# Designing a nanobody against *Actinopolymorpha* pyridoxamine 5'-phosphate oxidase

The target is pyridoxamine 5'-phosphate oxidase from *Actinopolymorpha*, possibly a single domain of it: MYDALTVEVLDRSECEKYLRERLLGRVVFVDSLMLAVHPVRYAVEGNYILFRTPHGAKLRAAAQRKMLAFETDHIDPGTGHGWSVVASGYAEHVTEPYEIQRLSDMVPILWSPAEGTDLVRLFIDILQGRRYRA

The starting nanobody, numbered sequentially rather than by an antibody scheme, is: QVQLVESGGGSVQPGESLRLSCQASGRIFDFYPMAWYRQAPGKQRELVARIYKSGTTTYGDSAWGRFTISRDNTRNTVYLQMTSLNVEDTAVYYCNGVAQVPGDPLGLKEYWGRGTQVTVSS

Predicted starting complex, target first:
Amino acid sequence: MYDALTVEVLDRSECEKYLRERLLGRVVFVDSLMLAVHPVRYAVEGNYILFRTPHGAKLRAAAQRKMLAFETDHIDPGTGHGWSVVASGYAEHVTEPYEIQRLSDMVPILWSPAEGTDLVRLFIDILQGRRYRA
Amino acid sequence: QVQLVESGGGSVQPGESLRLSCQASGRIFDFYPMAWYRQAPGKQRELVARIYKSGTTTYGDSAWGRFTISRDNTRNTVYLQMTSLNVEDTAVYYCNGVAQVPGDPLGLKEYWGRGTQVTVSS
């Protein structure tokens, strides 16, 4: 405990900047009274976080009716410097064929079951973040 | 097998422009996105710009309004047009590509160039 870690609370525009710098995060949602945390590839499009889910109807139903959280971060383990961002909001299943075609290469299917993987977008209602400096 | 080779760096005066190029060598394959990053002395590497295969772009704060990323898919080349350069833009600029890796649950492999130096000084 020799150096104080400086923690800075970020404003929304700073959080939006960091959110665009990563390609990987975690979706957090309630599934049958249990918290689920799933790693996802993502992209930012407008005020949405775009991702795919291999979990079919359960996540699609949860995403359509309840607030979800999304988290991403980058923390250098050697220095402790970095940041974390959490987005919260309501998600929708992208079902319009034109929208699916338009958005697909931002989060391409890299591997999947024989079935397609649903495209989901999370409207960023609340965006919170911290920056860490040693 | 796959290499990213940057070119177009050099020394310029403040206010001048420079265009960086990144050529992928070897077989063309689908890069998920391609990007430019930079690292100034004493600073962490930061995103400058990213471009997806569709042409959708995202810019870092330092590049917004002054830099333009573009992609020529027939030449497998990504460009960074930099205008209104200032001393704070002095850095090594790196090309980055991200490709699909079948069988990996997250499915991404990053490729990095060796970098090209951009120096802005009077």

Every structure and outcome here is computed rather than measured, with each design judged at its predicted interface.

## 1. L108P

Does L108P, in the binder's CDR3 loop, leave binding intact? No, it is predicted to impair it. The leucine rests against target R41, whereas the mutant cannot be placed on the target with confidence. Proline shortens the side chain's reach and constrains the backbone, and either could be responsible. The starting design remains the current lead.

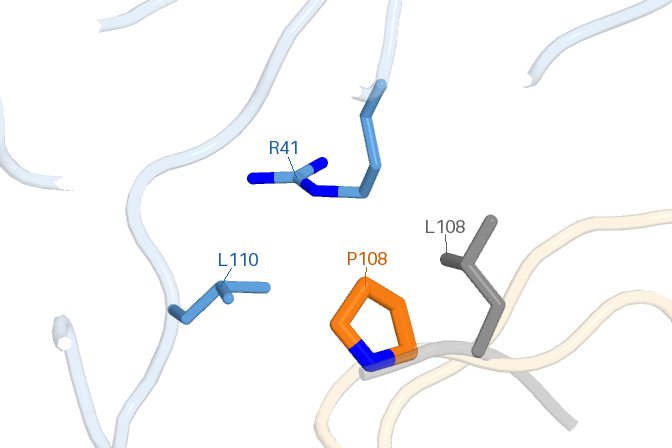
L108P is shown beside target R41 and L110, with the old side chain in gray, the new one in orange and target residues in blue. Each close-up shows one of several predicted models, with close polar atoms joined by dashes; the text counts only contacts that most of the models share.

## 2. R50Y

Could R50Y, in CDR2, boost the binder's affinity for the target? No, it likely reduces binding, according to the prediction. The arginine makes a hydrogen bond to the backbone of target R20, and with tyrosine no reliable complex emerges. A rigid ring probably cannot put a donor where the long, flexible arginine does.

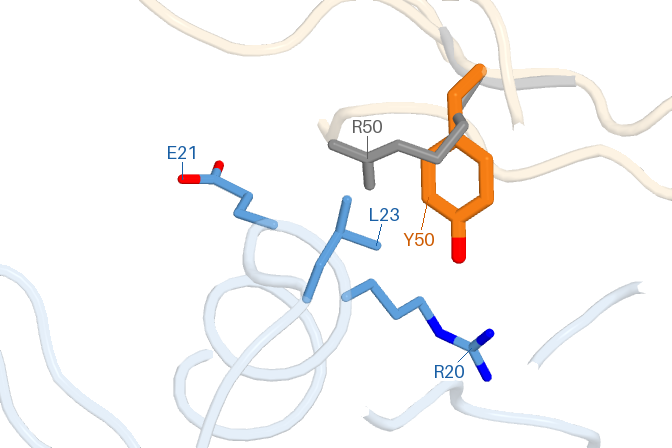
R50Y, overlaid on the earlier design's pose, is shown with target R20, E21 and L23.

## 3. P33Y

What is the binding outcome of P33Y, in CDR1? A predicted reduction. The proline only grazes target L23, and although tyrosine offers more surface for packing, the mutant's position on the target becomes uncertain. The ring may not fit among its present neighbours, or the loop may miss proline's stiffness.

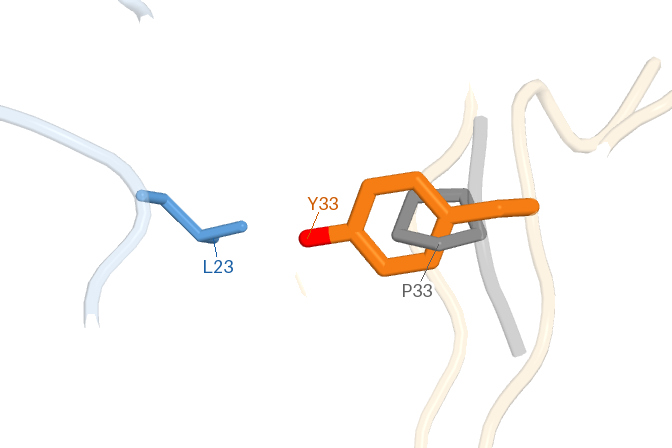
P33Y is shown next to target L23.

## 4. G107R

Does binding survive G107R, in CDR3, unharmed? No, modelled binding suffers. The glycine has no consistent contact with the target, and the mutant has no dependable placement, so contacts do not explain the loss. The loop may need a small or flexible residue here.

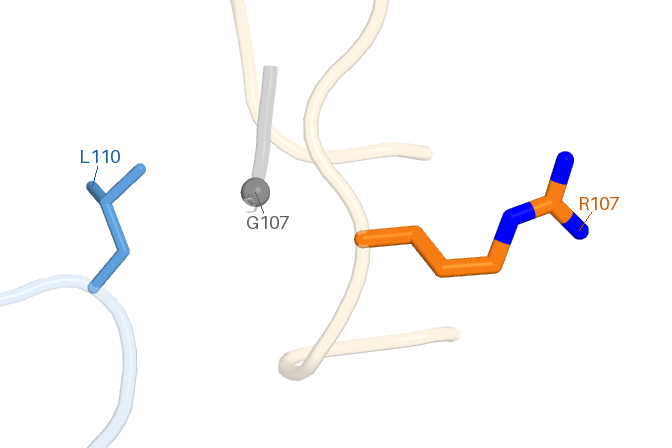
G107R, superimposed on the earlier design's pose, is shown near target L110.

## 5. Y52S, Q100P, D104R and G107N

Could Y52S in CDR2, together with Q100P, D104R and G107N in CDR3, strengthen binding? No, weaker binding is expected. In the current lead, binder Y52 lies against target M106 and binder Q100 against target L110, while the other two positions make no lasting contact. The mutant finds no convincing fit. Losing a ring and stiffening CDR3 are both plausible causes, but no single mutation can be blamed.

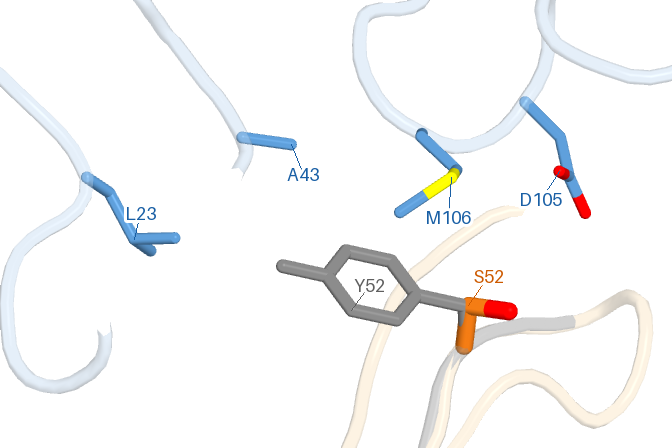
Y52S, laid onto the earlier design's pose, is shown with target L23, A43, D105 and M106.

## 6. Y52H

What does Y52H do to binding? It brings a computed reduction. The tyrosine's packing against target M106 gives way to an uncertain arrangement of the two proteins. Histidine is still aromatic, but it is smaller and more polar, and may cover the methionine less well.

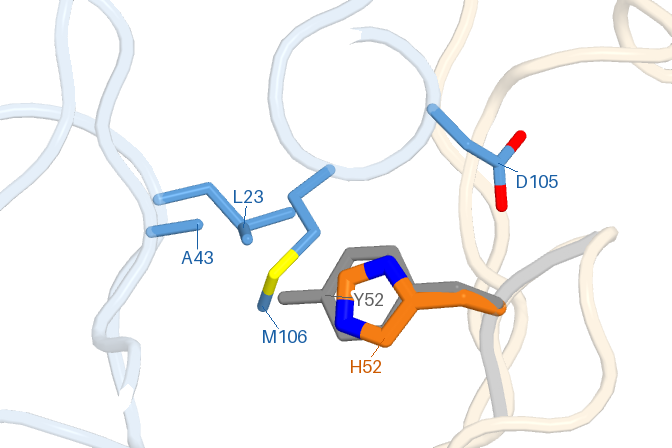
Y52H is shown among target L23, A43, D105 and M106.

## 7. Y52D

Does Y52D leave binding intact? No, it impairs predicted binding. The ring that meets target M106 is gone, and no trustworthy pose remains. Aspartate also brings a negative charge into the neighbourhood of target D105, which might repel it.

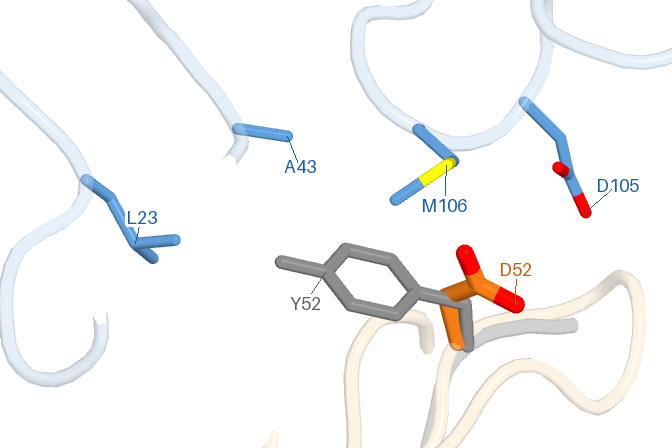
Y52D, overlaid on the earlier design's pose, is shown with target D105, M106, L23 and A43.

## 8. L108E

Could L108E tighten the binder's hold? No, the prediction is that it likely loosens it. Glutamate could in principle pair with target R41, which the leucine touches, but the mutant yields no credible complex. Arginine has a hydrocarbon stem as well as a charged tip, and this position may be better suited to nonpolar packing against it.

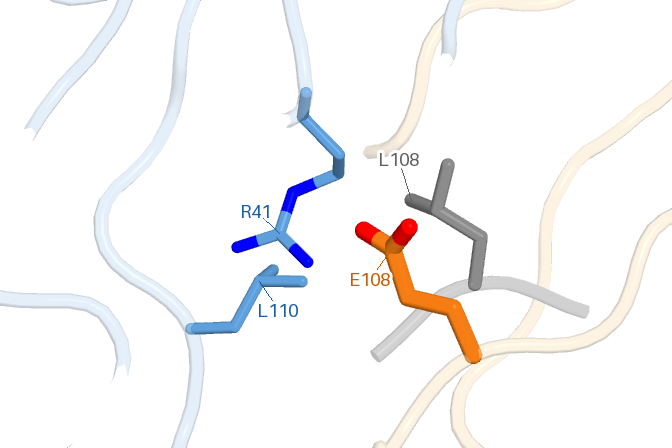
L108E is shown beside target R41 and L110.

## 9. T58I

What is the binding outcome of T58I, in CDR2? A predicted improvement. The threonine has no steady partner, whereas isoleucine lightly brushes target R20, V44 and M106. Elsewhere, binder E46 gains a salt bridge with target K17. Isoleucine keeps threonine's branching but is larger and nonpolar, which probably suits the valine and methionine, and the salt bridge may contribute as well. This mutant becomes the current lead.

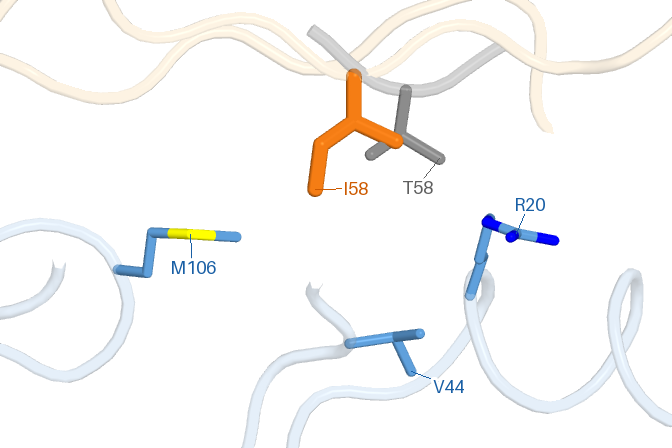
T58I is shown with target R20, V44 and M106.

## 10. P33F

Does adding P33F preserve binding? No, it severely impairs it in the prediction. The proline's faint touch on target L23 is replaced by a complex too uncertain to interpret. Since phenylalanine and tyrosine both fare badly as lone mutations, tyrosine's hydroxyl is unlikely to be the whole problem. A ring may be hard to accommodate in these surroundings.

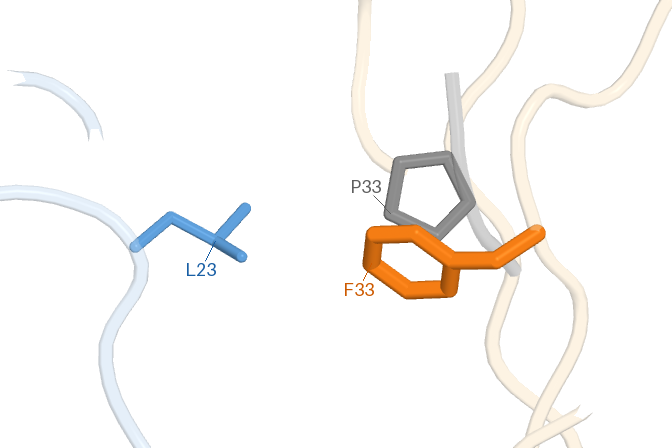
P33F is shown next to target L23.

## 11. L106F

Could L106F, in CDR3, boost affinity? No, it is expected to reduce it. The leucine sits against target P39, and the mutant has no well-defined position on the target. Both side chains are hydrophobic, so the difficulty probably lies in shape or size within the loop as it stands.

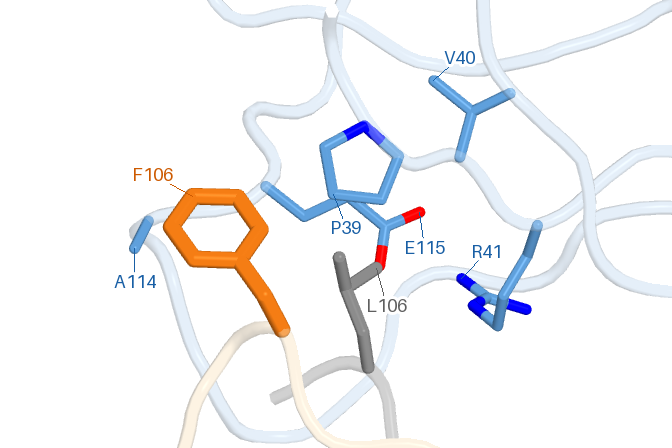
L106F is shown with target P39, V40, R41, A114 and E115.

## 12. Y52T, I58T, P105G and L106W

What comes of combining Y52T, I58T, P105G and L106W? A large reduction in predicted binding. In the current lead, binder Y52 and L106 press on target M106 and P39 respectively, binder P105 skims target A114, and binder I58 makes its light contacts. The mutant cannot be positioned reliably. It removes a CDR2 ring, undoes the helpful isoleucine, and adds both flexibility and bulk to CDR3, and these effects cannot be separated.

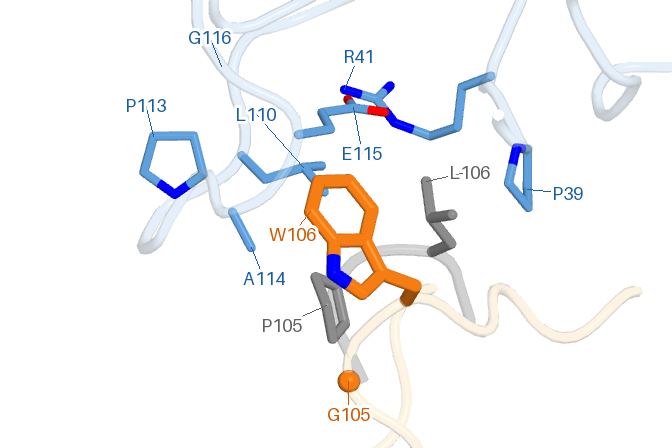
L106W and P105G, laid onto the earlier design's pose, are shown with target residues including P39, R41, L110 and A114.

## 13. Y52F

Does Y52F leave binding intact? No, computed binding falls sharply. Phenylalanine retains the ring that lies on target M106, yet the binder no longer has a clear placement. Only the hydroxyl is missing, which suggests that it matters, but the current lead shows no hydrogen bond from it to the target. The contacts leave this result unexplained.

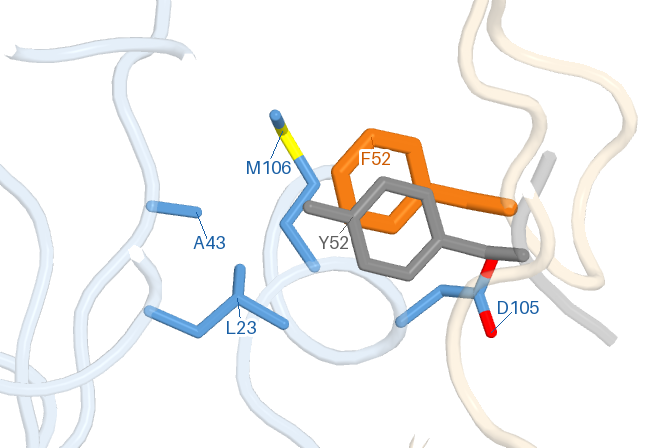
Y52F is shown among target L23, A43, D105 and M106.

## 14. Y52R

Could Y52R strengthen the interaction? No, it is predicted to weaken it greatly. Arginine might trade tyrosine's contact with target M106 for a salt bridge to target D105, but no dependable structure supports that. Taken with histidine, aspartate and phenylalanine, this suggests that the position needs tyrosine's particular combination of shape and polarity.

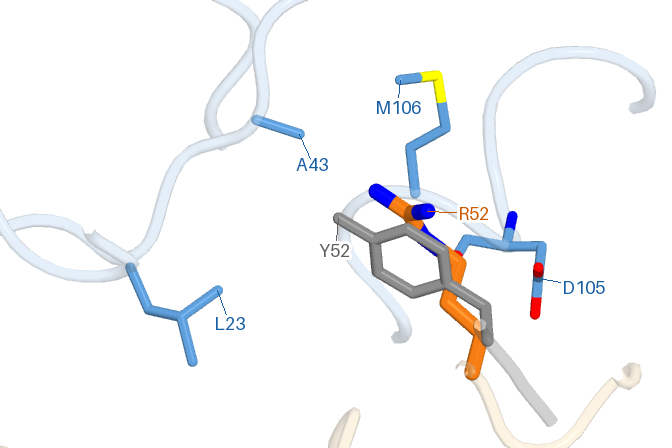
Y52R is shown with target D105, M106, L23 and A43.

## 15. Y32R, Y52N, L106F and L108I

What is the binding outcome of Y32R, in CDR1, along with Y52N, L106F and L108I? A steep modelled reduction. The original residues rest on target P108, M106, P39 and R41 respectively, so packing changes in all three loops at once, and no convincing complex results. Replacing binder Y52 could be enough, given the single mutants, but its share is not isolated here.

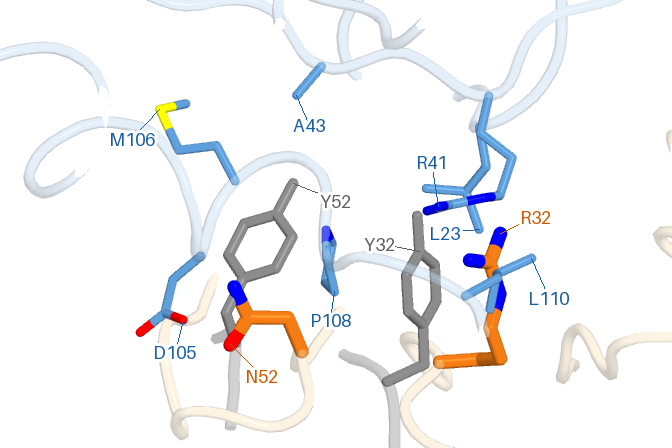
Y32R and Y52N are shown with target residues including L23, R41, M106 and P108.

## 16. S54G

Does S54G, in CDR2, leave binding intact? Yes, and it is predicted to improve it greatly. The serine touches target D105 and hydrogen-bonds to it. Glycine bonds to the same aspartate through its backbone, and now the backbones of binder G55 and T56 do too, with T56 also settling against target M106.

Glycine allows backbone angles that other residues resist, so it probably lets the turn wrap around the carboxylate and point its amide groups inward. The current lead now carries T58I and S54G.

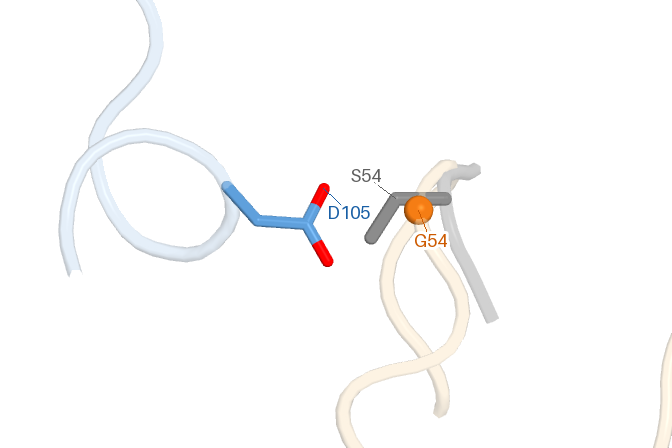
S54G is shown beside target D105.

## 17. L108F

Could L108F boost the binder's affinity? No, the computed result is a likely reduction. In the current lead the leucine contacts target L24 and R41, and phenylalanine keeps both while also reaching target L23. The contacts do not account for the loss, though the larger ring may strain its surroundings. Touching more of the target does not guarantee a better design.

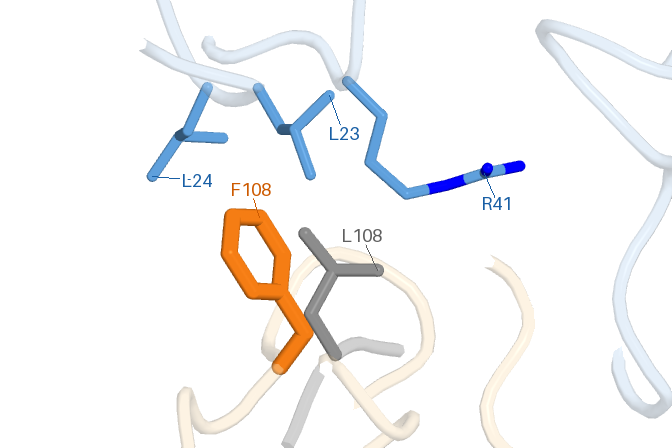
L108F is shown with target L23, L24 and R41.

## 18. P33F, Q100D, L106F and L108F

What happens to binding when P33F, Q100D, L106F and L108F arrive together? It improves, by prediction. Binder F33 packs against target L23, which proline only grazes. Binder position 100 trades glutamine's contact with target L110 for an aspartate salt bridge to target R41. Binder F106 spreads beyond target P39 to L24, V40 and R41, and binder F108 adds target L23 to L24 and R41.

The pose also shifts. Binder Y32 gains packing on target M106 and a hydrogen bond to its backbone, and binder Y37 bonds to the backbone of target R20. Meanwhile, binder L47 loses its packing on target E21, as does binder I58 on target R20.

Each phenylalanine is harmful when tried alone, so context seems decisive. The salt bridge or the shift may help seat the rings, but Q100D is never tested alone, and the single P33F and L106F mutants lack S54G. The credit belongs to the set, and all four mutations are kept.

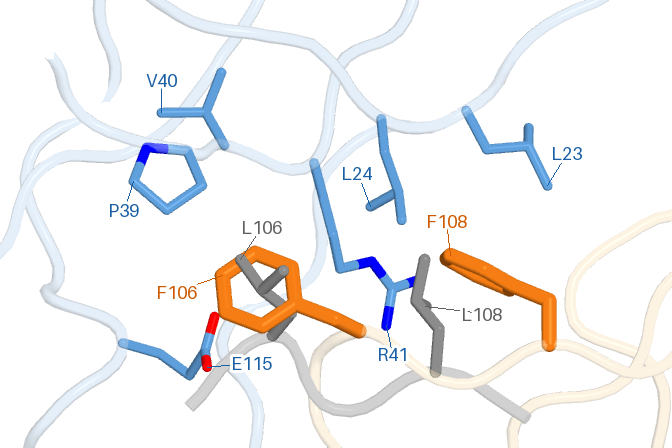
L106F and L108F are shown with target L23, L24, P39, V40, R41 and E115.

## What this target wants from a binder

The best design overall carries P33F, S54G, T58I, Q100D, L106F and L108F. Its interface is confidently modelled, and it is predicted to bind far better than the starting nanobody.

Its sequence is: QVQLVESGGGSVQPGESLRLSCQASGRIFDFYFMAWYRQAPGKQRELVARIYKGGTTIYGDSAWGRFTISRDNTRNTVYLQMTSLNVEDTAVYYCNGVADVPGDPFGFKEYWGRGTQVTVSS

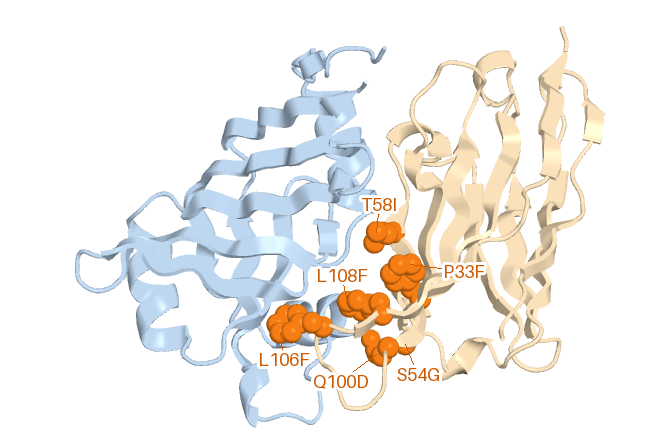
The final complex is shown with the target in pale blue, the binder in pale orange and the side chains that differ from the start as orange spheres.

Around target D105 and M106, the predictions favor glycine at binder position 54, in a turn that offers its backbone to the aspartate. They also favor nonpolar isoleucine at 58 and tyrosine at 52, which join binder Y32 against the methionine.

Across target L23, L24 and P39 to R41, they favor phenylalanines at binder positions 33, 106 and 108 together with aspartate at 100, so that hydrophobic packing accompanies a salt bridge. Along the neighbouring target helix, binder R50 and Y37 supply hydrogen bonds to the backbone of target R20. Binder R45 and E46 pair with target E21 and K17, although the framework positions are untested by mutation.

The predictions argue against replacing binder Y52, and against tyrosine at binder position 50, arginine at 107, and proline or glutamate at 108. They also disfavor the lone aromatic substitutions tried at 33, 106 and 108, where rings are favored only as part of the combined change.